# Mutating a minibinder against the head-closure protein

The target is the head-closure protein from Bradyrhizobium.

Target sequence: MAINLDVLLQSPIFDFWAVDCTFVPLKSQPSASSYPGRGILNTYSTDVTALDGSLYSDQRTILDIRESEFAVLPMQNDHVIIPVDCNNVPKGEYQIVDAVSDGGGQTMLTIRKYETVI

Starting binder: NPPNHNKSQPFYFVLKLLRKTHIQIVEEGGSKKEVLKAVKRIFKKFKPYMKKDEKEFFEKLIKFIAQ

In silico complex, binder last:
């Protein structure tokens, strides 16, 4: 019997761990309205060496998405709205700064808080 | 309305390993039974380091695959 990875693993992973969010398809679908979706939030730190040799921590916020849940995949420069504080990720609007597919039905979105300027 | 679950940063790696293992089993023509064995092995290996929600996820996943 053939195994459907999306049904057998991706569905239960996302049902358990995903948070609800709103996708704002500014780049992927410029004429479309925002739409509901979900993703798995992660935050982790990496050490980065500055040009002066000092070491500092760089925070990364990742939103993993299940590709089969999207008619059009979110992409770089789309936004996503996180409606509640979750997993040390503050609520608010985020910009997608990178999108990488794993070739197996999951896309890793790197997101950063979108700061409104004046 | 699903519960709001939190996971540790190391557990994110466990989810990636779980995914990679499933992909390998599918590519090798493996069965659902082989998937279940692999999930149980990963759970046993990492269980001492898991938080309550992380253990709960694995217990639910195992039941889901076994049905």
């Amino acid at each position: 019997m053939a195994i459907n990875l999306d049904v057998l693993l991706q569905s239960p992973i996302f049902d358990f761990w995903a948070v609800d969010c709103t996708f704002v398809p500014l780049k992927s679908q410029p004429s479309a309205s925002s739409y509901p979706g979900r993703g798995i939030l992660n935050t982790y730190s990496t050490d980065v060496t500055a040009l002066d040799g000092s070491l500092y921590s760089d925070q990364r916020t990742i939103l993993d998405i299940r590709e089969s849940e999207f008619a059009v995949l979110p992409m770089q420069n789309d936004h996503v709205i996180i409606p509640v504080d979750c997993n040390n990720v503050p609520k608010g609007e985020y910009q997608i700064v990178d999108a990488v597919s794993d070739g197996g039905g999951q896309t890793m979105l790197t997101i950063r808080k979108y700061e409104t300027v004046i | 309305n699903p519960p709001n679950h939190n996971k540790s940063q190391p557990f994110y790696f466990v989810l990636k390993l779980l995914r990679k293992t499933h992909i390998q089993i599918v590519e090798e023509g493996g069965s659902k039974k082989e998937v279940l064995k692999a999930v149980k092995r990963i759970f046993k290996k990492f269980k001492p380091y898991m938080k309550k929600d992380e253990k709960e996820f694995f217990e639910k996943l195992i039941k889901f695959i076994a049905q």

Every structure and binding effect described here is computed, and none is measured in a laboratory.

## 1. K7M

Which verdict describes the expected effect of K7M on binding?

Prediction: Improvement. In the binder's loop, Lys7 rests against target Trp17 and hydrogen-bonds to target Asn42 and the Leu41 backbone. Met7 keeps only the Trp17 contact, suggesting that a nonpolar chain beside this ring outweighs those bonds. This mutant becomes the current lead.

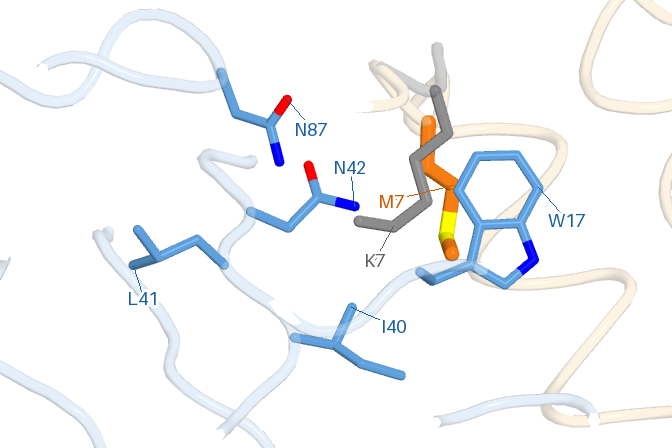
K7M, with the old side chain gray, the new one orange, and target residues including Trp17, Leu41 and Asn42 blue. These views use one predicted model apiece and draw its polar contacts as dashes; a bond that most other predictions lack is treated as absent in the text.

## 2. K60M

Is K60M likely to strengthen binding?

Prediction: No, probably neutral. In binder helix 3, Lys60 lies against target Phe16, which methionine only grazes. Binder Glu56 also loses Phe16, while binder Phe57 gains target Pro12, perhaps compensating. The current lead stays.

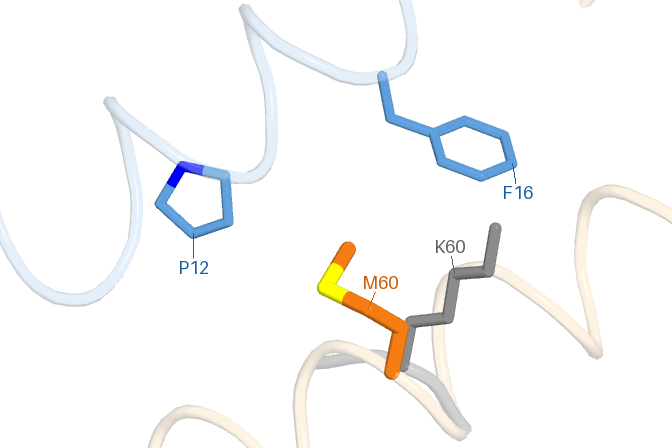
K60M beside target Pro12 and Phe16.

## 3. N4Y

Should we expect the N4Y mutant to bind more tightly or more loosely than the current lead?

Prediction: More tightly. The binder's loop residue Asn4 hardly reaches the target. Tyr4 meets target Val19 and Val84 and hydrogen-bonds to Asp20's side chain and backbone. A ring with a polar tip seems to suit this mixed surface. N4Y is carried forward.

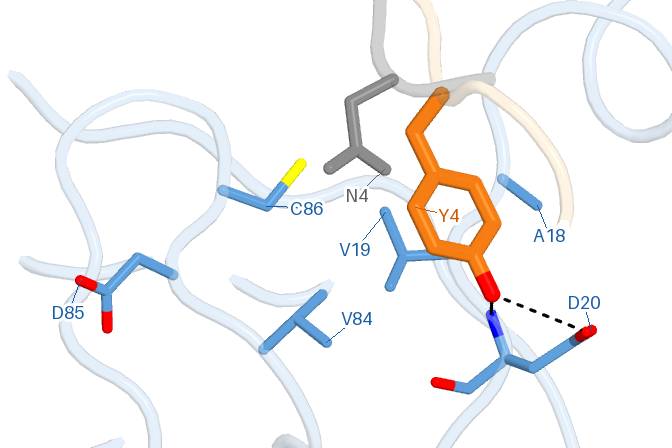
N4Y with target Val19, Asp20 and Val84.

## 4. N6H

After N6H, does predicted binding go down?

Prediction: No, it stays level. In the binder's loop, histidine keeps asparagine's contact with target Asn87 but hydrogen-bonds to its side chain instead of its backbone, apparently an even trade. The current lead is unchanged.

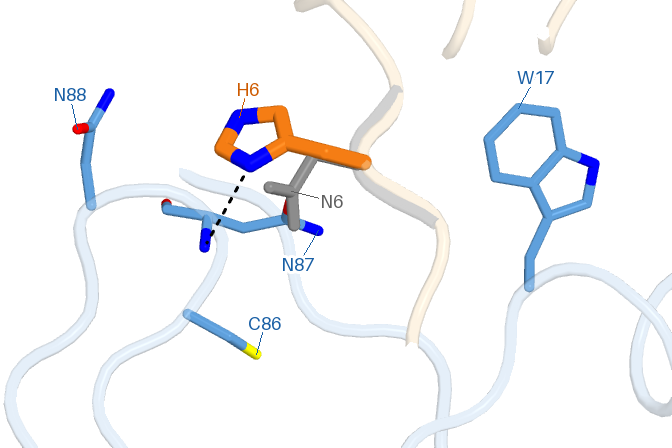
N6H near target Trp17 and Asn87.

## 5. N6M/F57L

With N6M/F57L, would you predict a stronger or weaker binder?

Prediction: Weaker. Binder Met6 still touches target Asn87 but lacks asparagine's hydrogen bond. In binder helix 3, Leu57 keeps target Phe16 and Trp17 but loses Ile13, which the larger phenylalanine reaches. Binder Tyr4 also drops one bond to target Asp20. Either mutation could be responsible, and neither is kept.

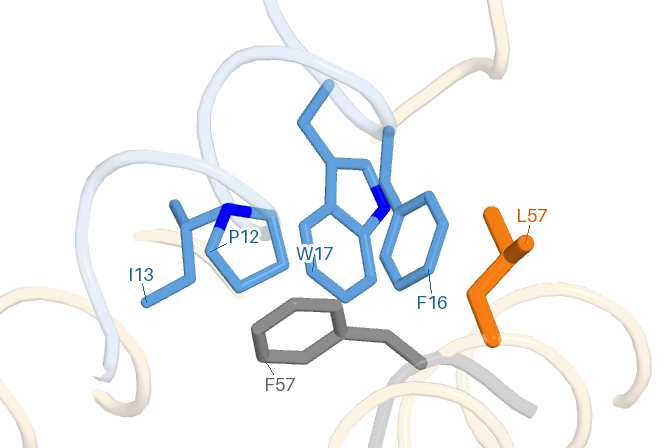
F57L with target Ile13, Phe16 and Trp17.

## 6. L61Y

What change in binding do you expect from L61Y?

Prediction: None. In binder helix 3, tyrosine retains leucine's contacts with target Leu9 and Pro12, adding packing and a backbone hydrogen bond at target Leu8. Binder Leu15, Ile23 and Lys60 lose contacts, which may cancel the gain. Leucine stays.

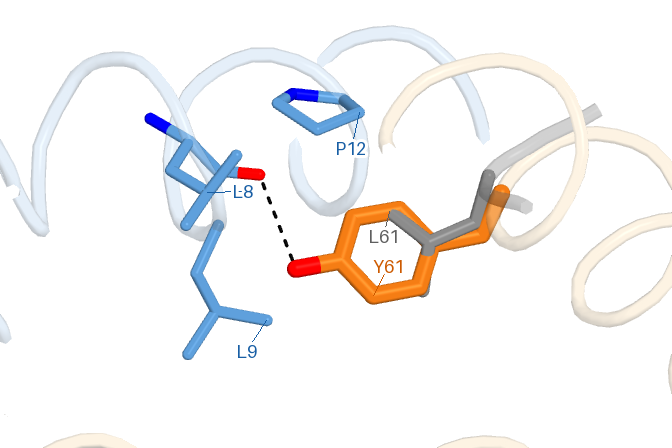
L61Y against target Leu8, Leu9 and Pro12.

## 7. Y12Q/L15F

Is Y12Q/L15F likely to tighten binding?

Prediction: No, it probably changes little. In binder helix 1, Gln12 trades tyrosine's hydrogen bond to target Asp64 for one to Asn42. Phe15 keeps leucine's contact with target Ile13 and adds Trp17 and Ile40. Other binder contacts disappear, including Leu18's with target Leu9, possibly offsetting these additions. The pair is set aside.

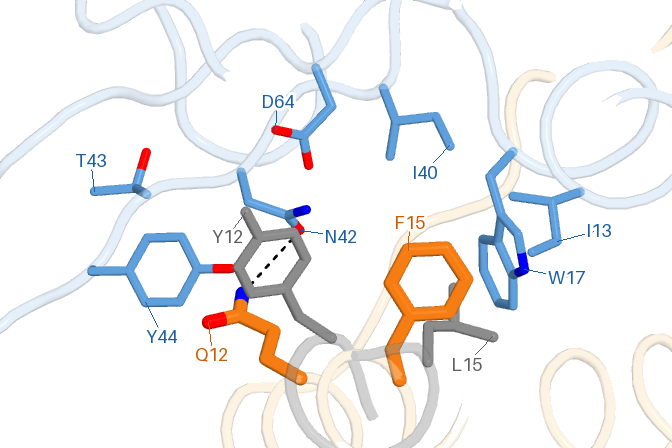
Y12Q/L15F with target Ile13, Trp17, Ile40, Asn42 and Asp64.

## 8. Y4P

Is the Y4P mutant predicted to hold the target more tightly or more loosely?

Prediction: More loosely. Proline in the binder's loop touches target Cys86 but gives up tyrosine's contacts with Val19 and Val84 and both bonds to Asp20. Reach and a hydrogen-bonding tip appear to matter here, and the current lead keeps Tyr4.

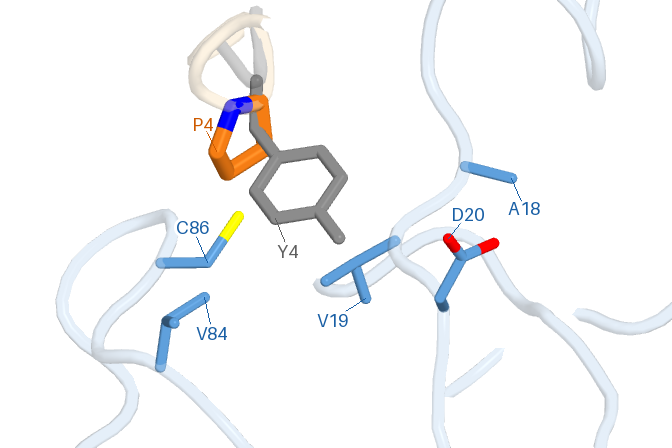
Y4P near target Val19, Asp20, Val84 and Cys86.

## 9. R19T

Does modelled binding fall after R19T?

Prediction: No, it holds steady. In binder helix 1, Arg19 forms a salt bridge with target Asp102 and a hydrogen bond with Gln10, and the short threonine loses both. Binder Lys16 may compensate through a new salt bridge to target Asp64 and a hydrogen bond to Gln106. R19T is not adopted.

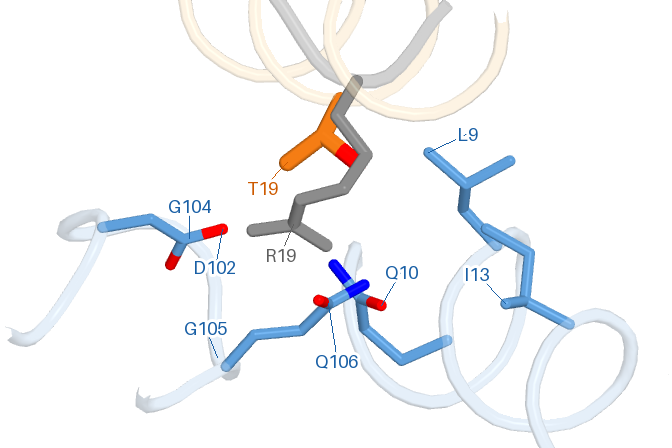
R19T with target Gln10, Asp102 and Gln106.

## 10. M7G

Would you expect M7G to make a stronger or weaker binder?

Prediction: Much weaker. Without a side chain, the binder's loop position 7 nearly loses target Trp17. Binder Tyr12 and Leu15 also lose packing against target Asp64 and Ile13, respectively. Glycine probably both uncovers the ring and loosens the loop. Methionine stays.

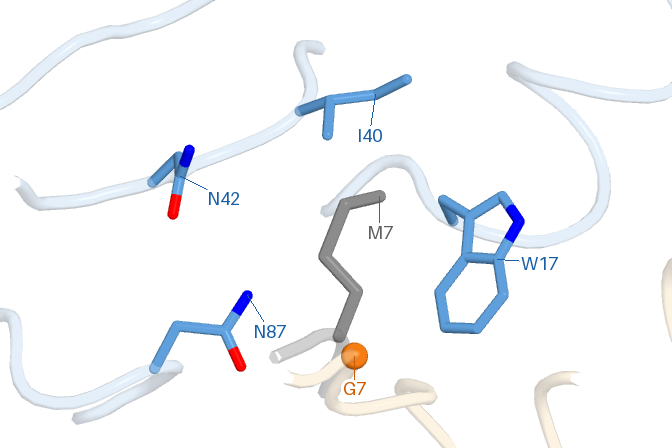
M7G beside target Trp17 and Asn87.

## 11. E56K

What verdict sums up the predicted effect of E56K?

Prediction: None. In binder helix 3, Glu56 leans on target Phe16, whereas lysine finds no lasting partner. Neither that contact nor the negative charge seems essential. The current lead stands.

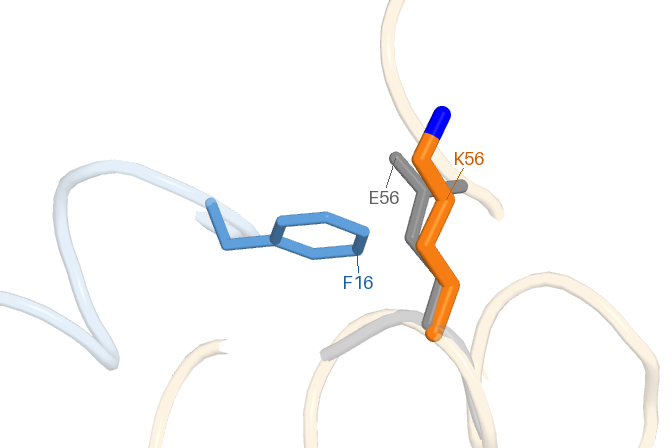
E56K near target Phe16.

## 12. N6H/R19K

Is N6H/R19K likely to strengthen binding?

Prediction: Yes, likely. Binder His6 touches target Asn87 without asparagine's hydrogen bond. Binder Lys19 keeps the salt bridge to target Asp102 and packing on Gln10 but sheds arginine's other contacts. Binder Val35 gains target Ile3, yet the contacts do not readily explain the improvement. N6H alone is neutral, which points to R19K or the combination. Both enter the current lead.

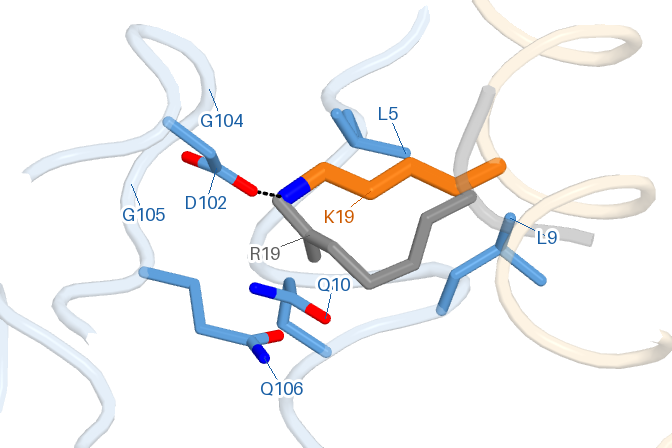
R19K with target Gln10 and Asp102.

## 13. E34D/V35L

Do you expect E34D/V35L to bind more tightly or more loosely than the current lead?

Prediction: Neither; it binds about as well. In binder helix 2, neither acid at position 34 engages the target steadily, and Leu35 meets target Ile3 and Leu8 just as valine does. The extra bulk finds no new partner, and the pair is left behind.

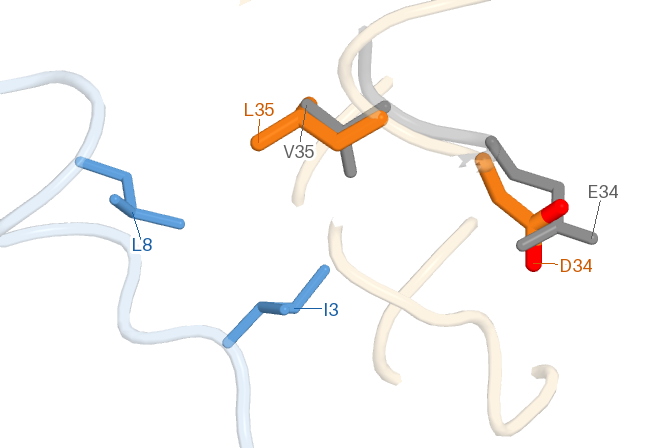
E34D/V35L with target Ile3 and Leu8.

## 14. L15A/K32Q

After L15A/K32Q, does computed binding go down?

Prediction: Yes, sharply. In binder helix 1, alanine only brushes target Ile13, which leucine sits against. In helix 2, Gln32 contacts target Ile3 more than lysine does, while binder His5, His22 and Val26 lose contacts. A gap in the nonpolar packing at position 15 is a plausible cause, though neither mutation is tested alone. Both are dropped.

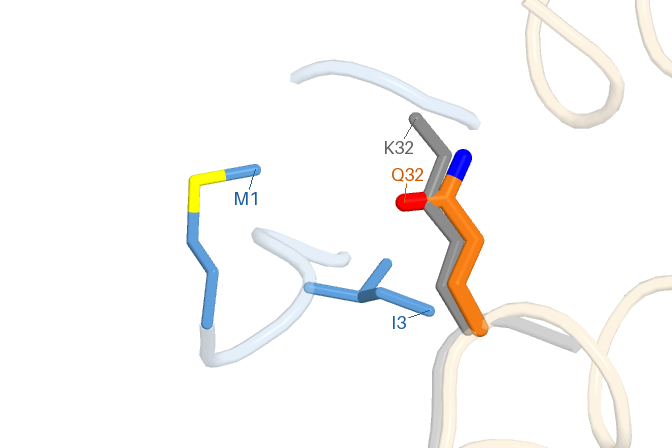
K32Q near target Met1 and Ile3, with the old binder superimposed on the new pose.

## 15. H5P

If H5P is made, is the predicted binder stronger or weaker?

Prediction: Weaker. At this binder loop position, histidine and proline both contact target Phe16 and Trp17, so the contacts leave the decline unexplained. Proline's rigid backbone may suit the loop poorly. Histidine stays.

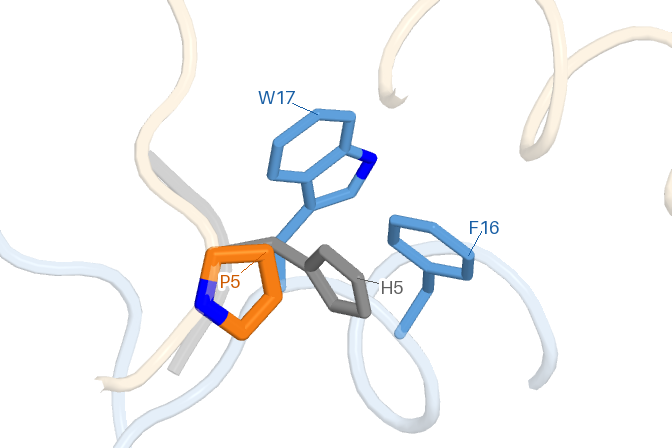
H5P against target Phe16 and Trp17.

## 16. K20R

What effect on binding do you expect from K20R?

Prediction: None. Neither lysine nor arginine at this position in binder helix 1 makes a lasting target contact, and the charge is preserved. The current lead keeps Lys20.

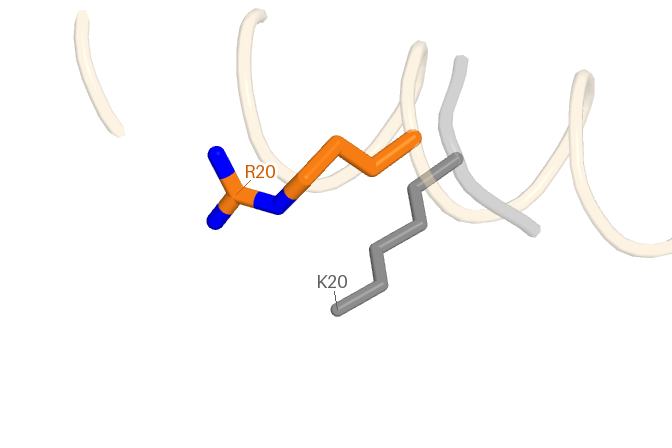
K20R, with no target residue close enough to draw.

## What this target wants

The best design overall carries N4Y/N6H/K7M/R19K. It is predicted to bind far better than the starting binder, with a confidently modelled interface.

Final binder: NPPYHHMSQPFYFVLKLLKKTHIQIVEEGGSKKEVLKAVKRIFKKFKPYMKKDEKEFFEKLIKFIAQ

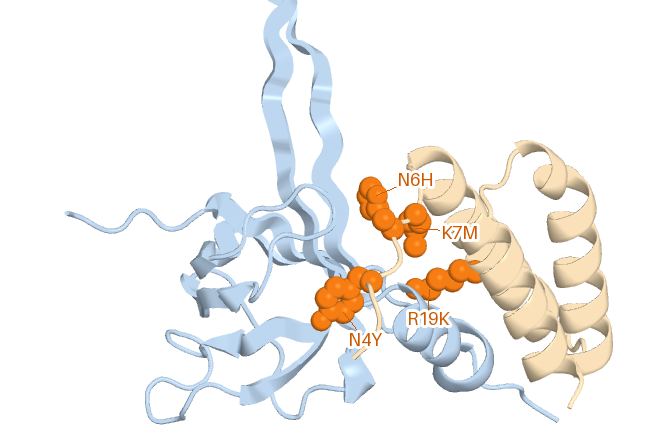
The final complex, with the target pale blue, the binder pale orange and the mutated side chains as orange spheres.

In the binder's loop, the predictions favor tyrosine at position 4, reaching target Val19 and Asp20, and a long nonpolar side chain, methionine, at position 7 against target Trp17. They also favor binder His6 and Lys19 as a pair, with the lysine facing target Asp102, although that salt bridge appears replaceable.

The modelled helices cover a largely nonpolar stretch of the target: Leu8, Leu9, Pro12, Ile13, Phe16 and Trp17. Binder Leu15, Phe57, Leu61 and Phe64 supply matching hydrophobic side chains. Keeping bulk at positions 15 and 57 seems favored, though that evidence comes from double mutants.

The predictions argue against proline at binder positions 4 and 5 and glycine at 7, and show no gain from the mutations tried at 20, 34, 35, 56, 60 and 61. Added contacts alone do not guarantee better predicted binding.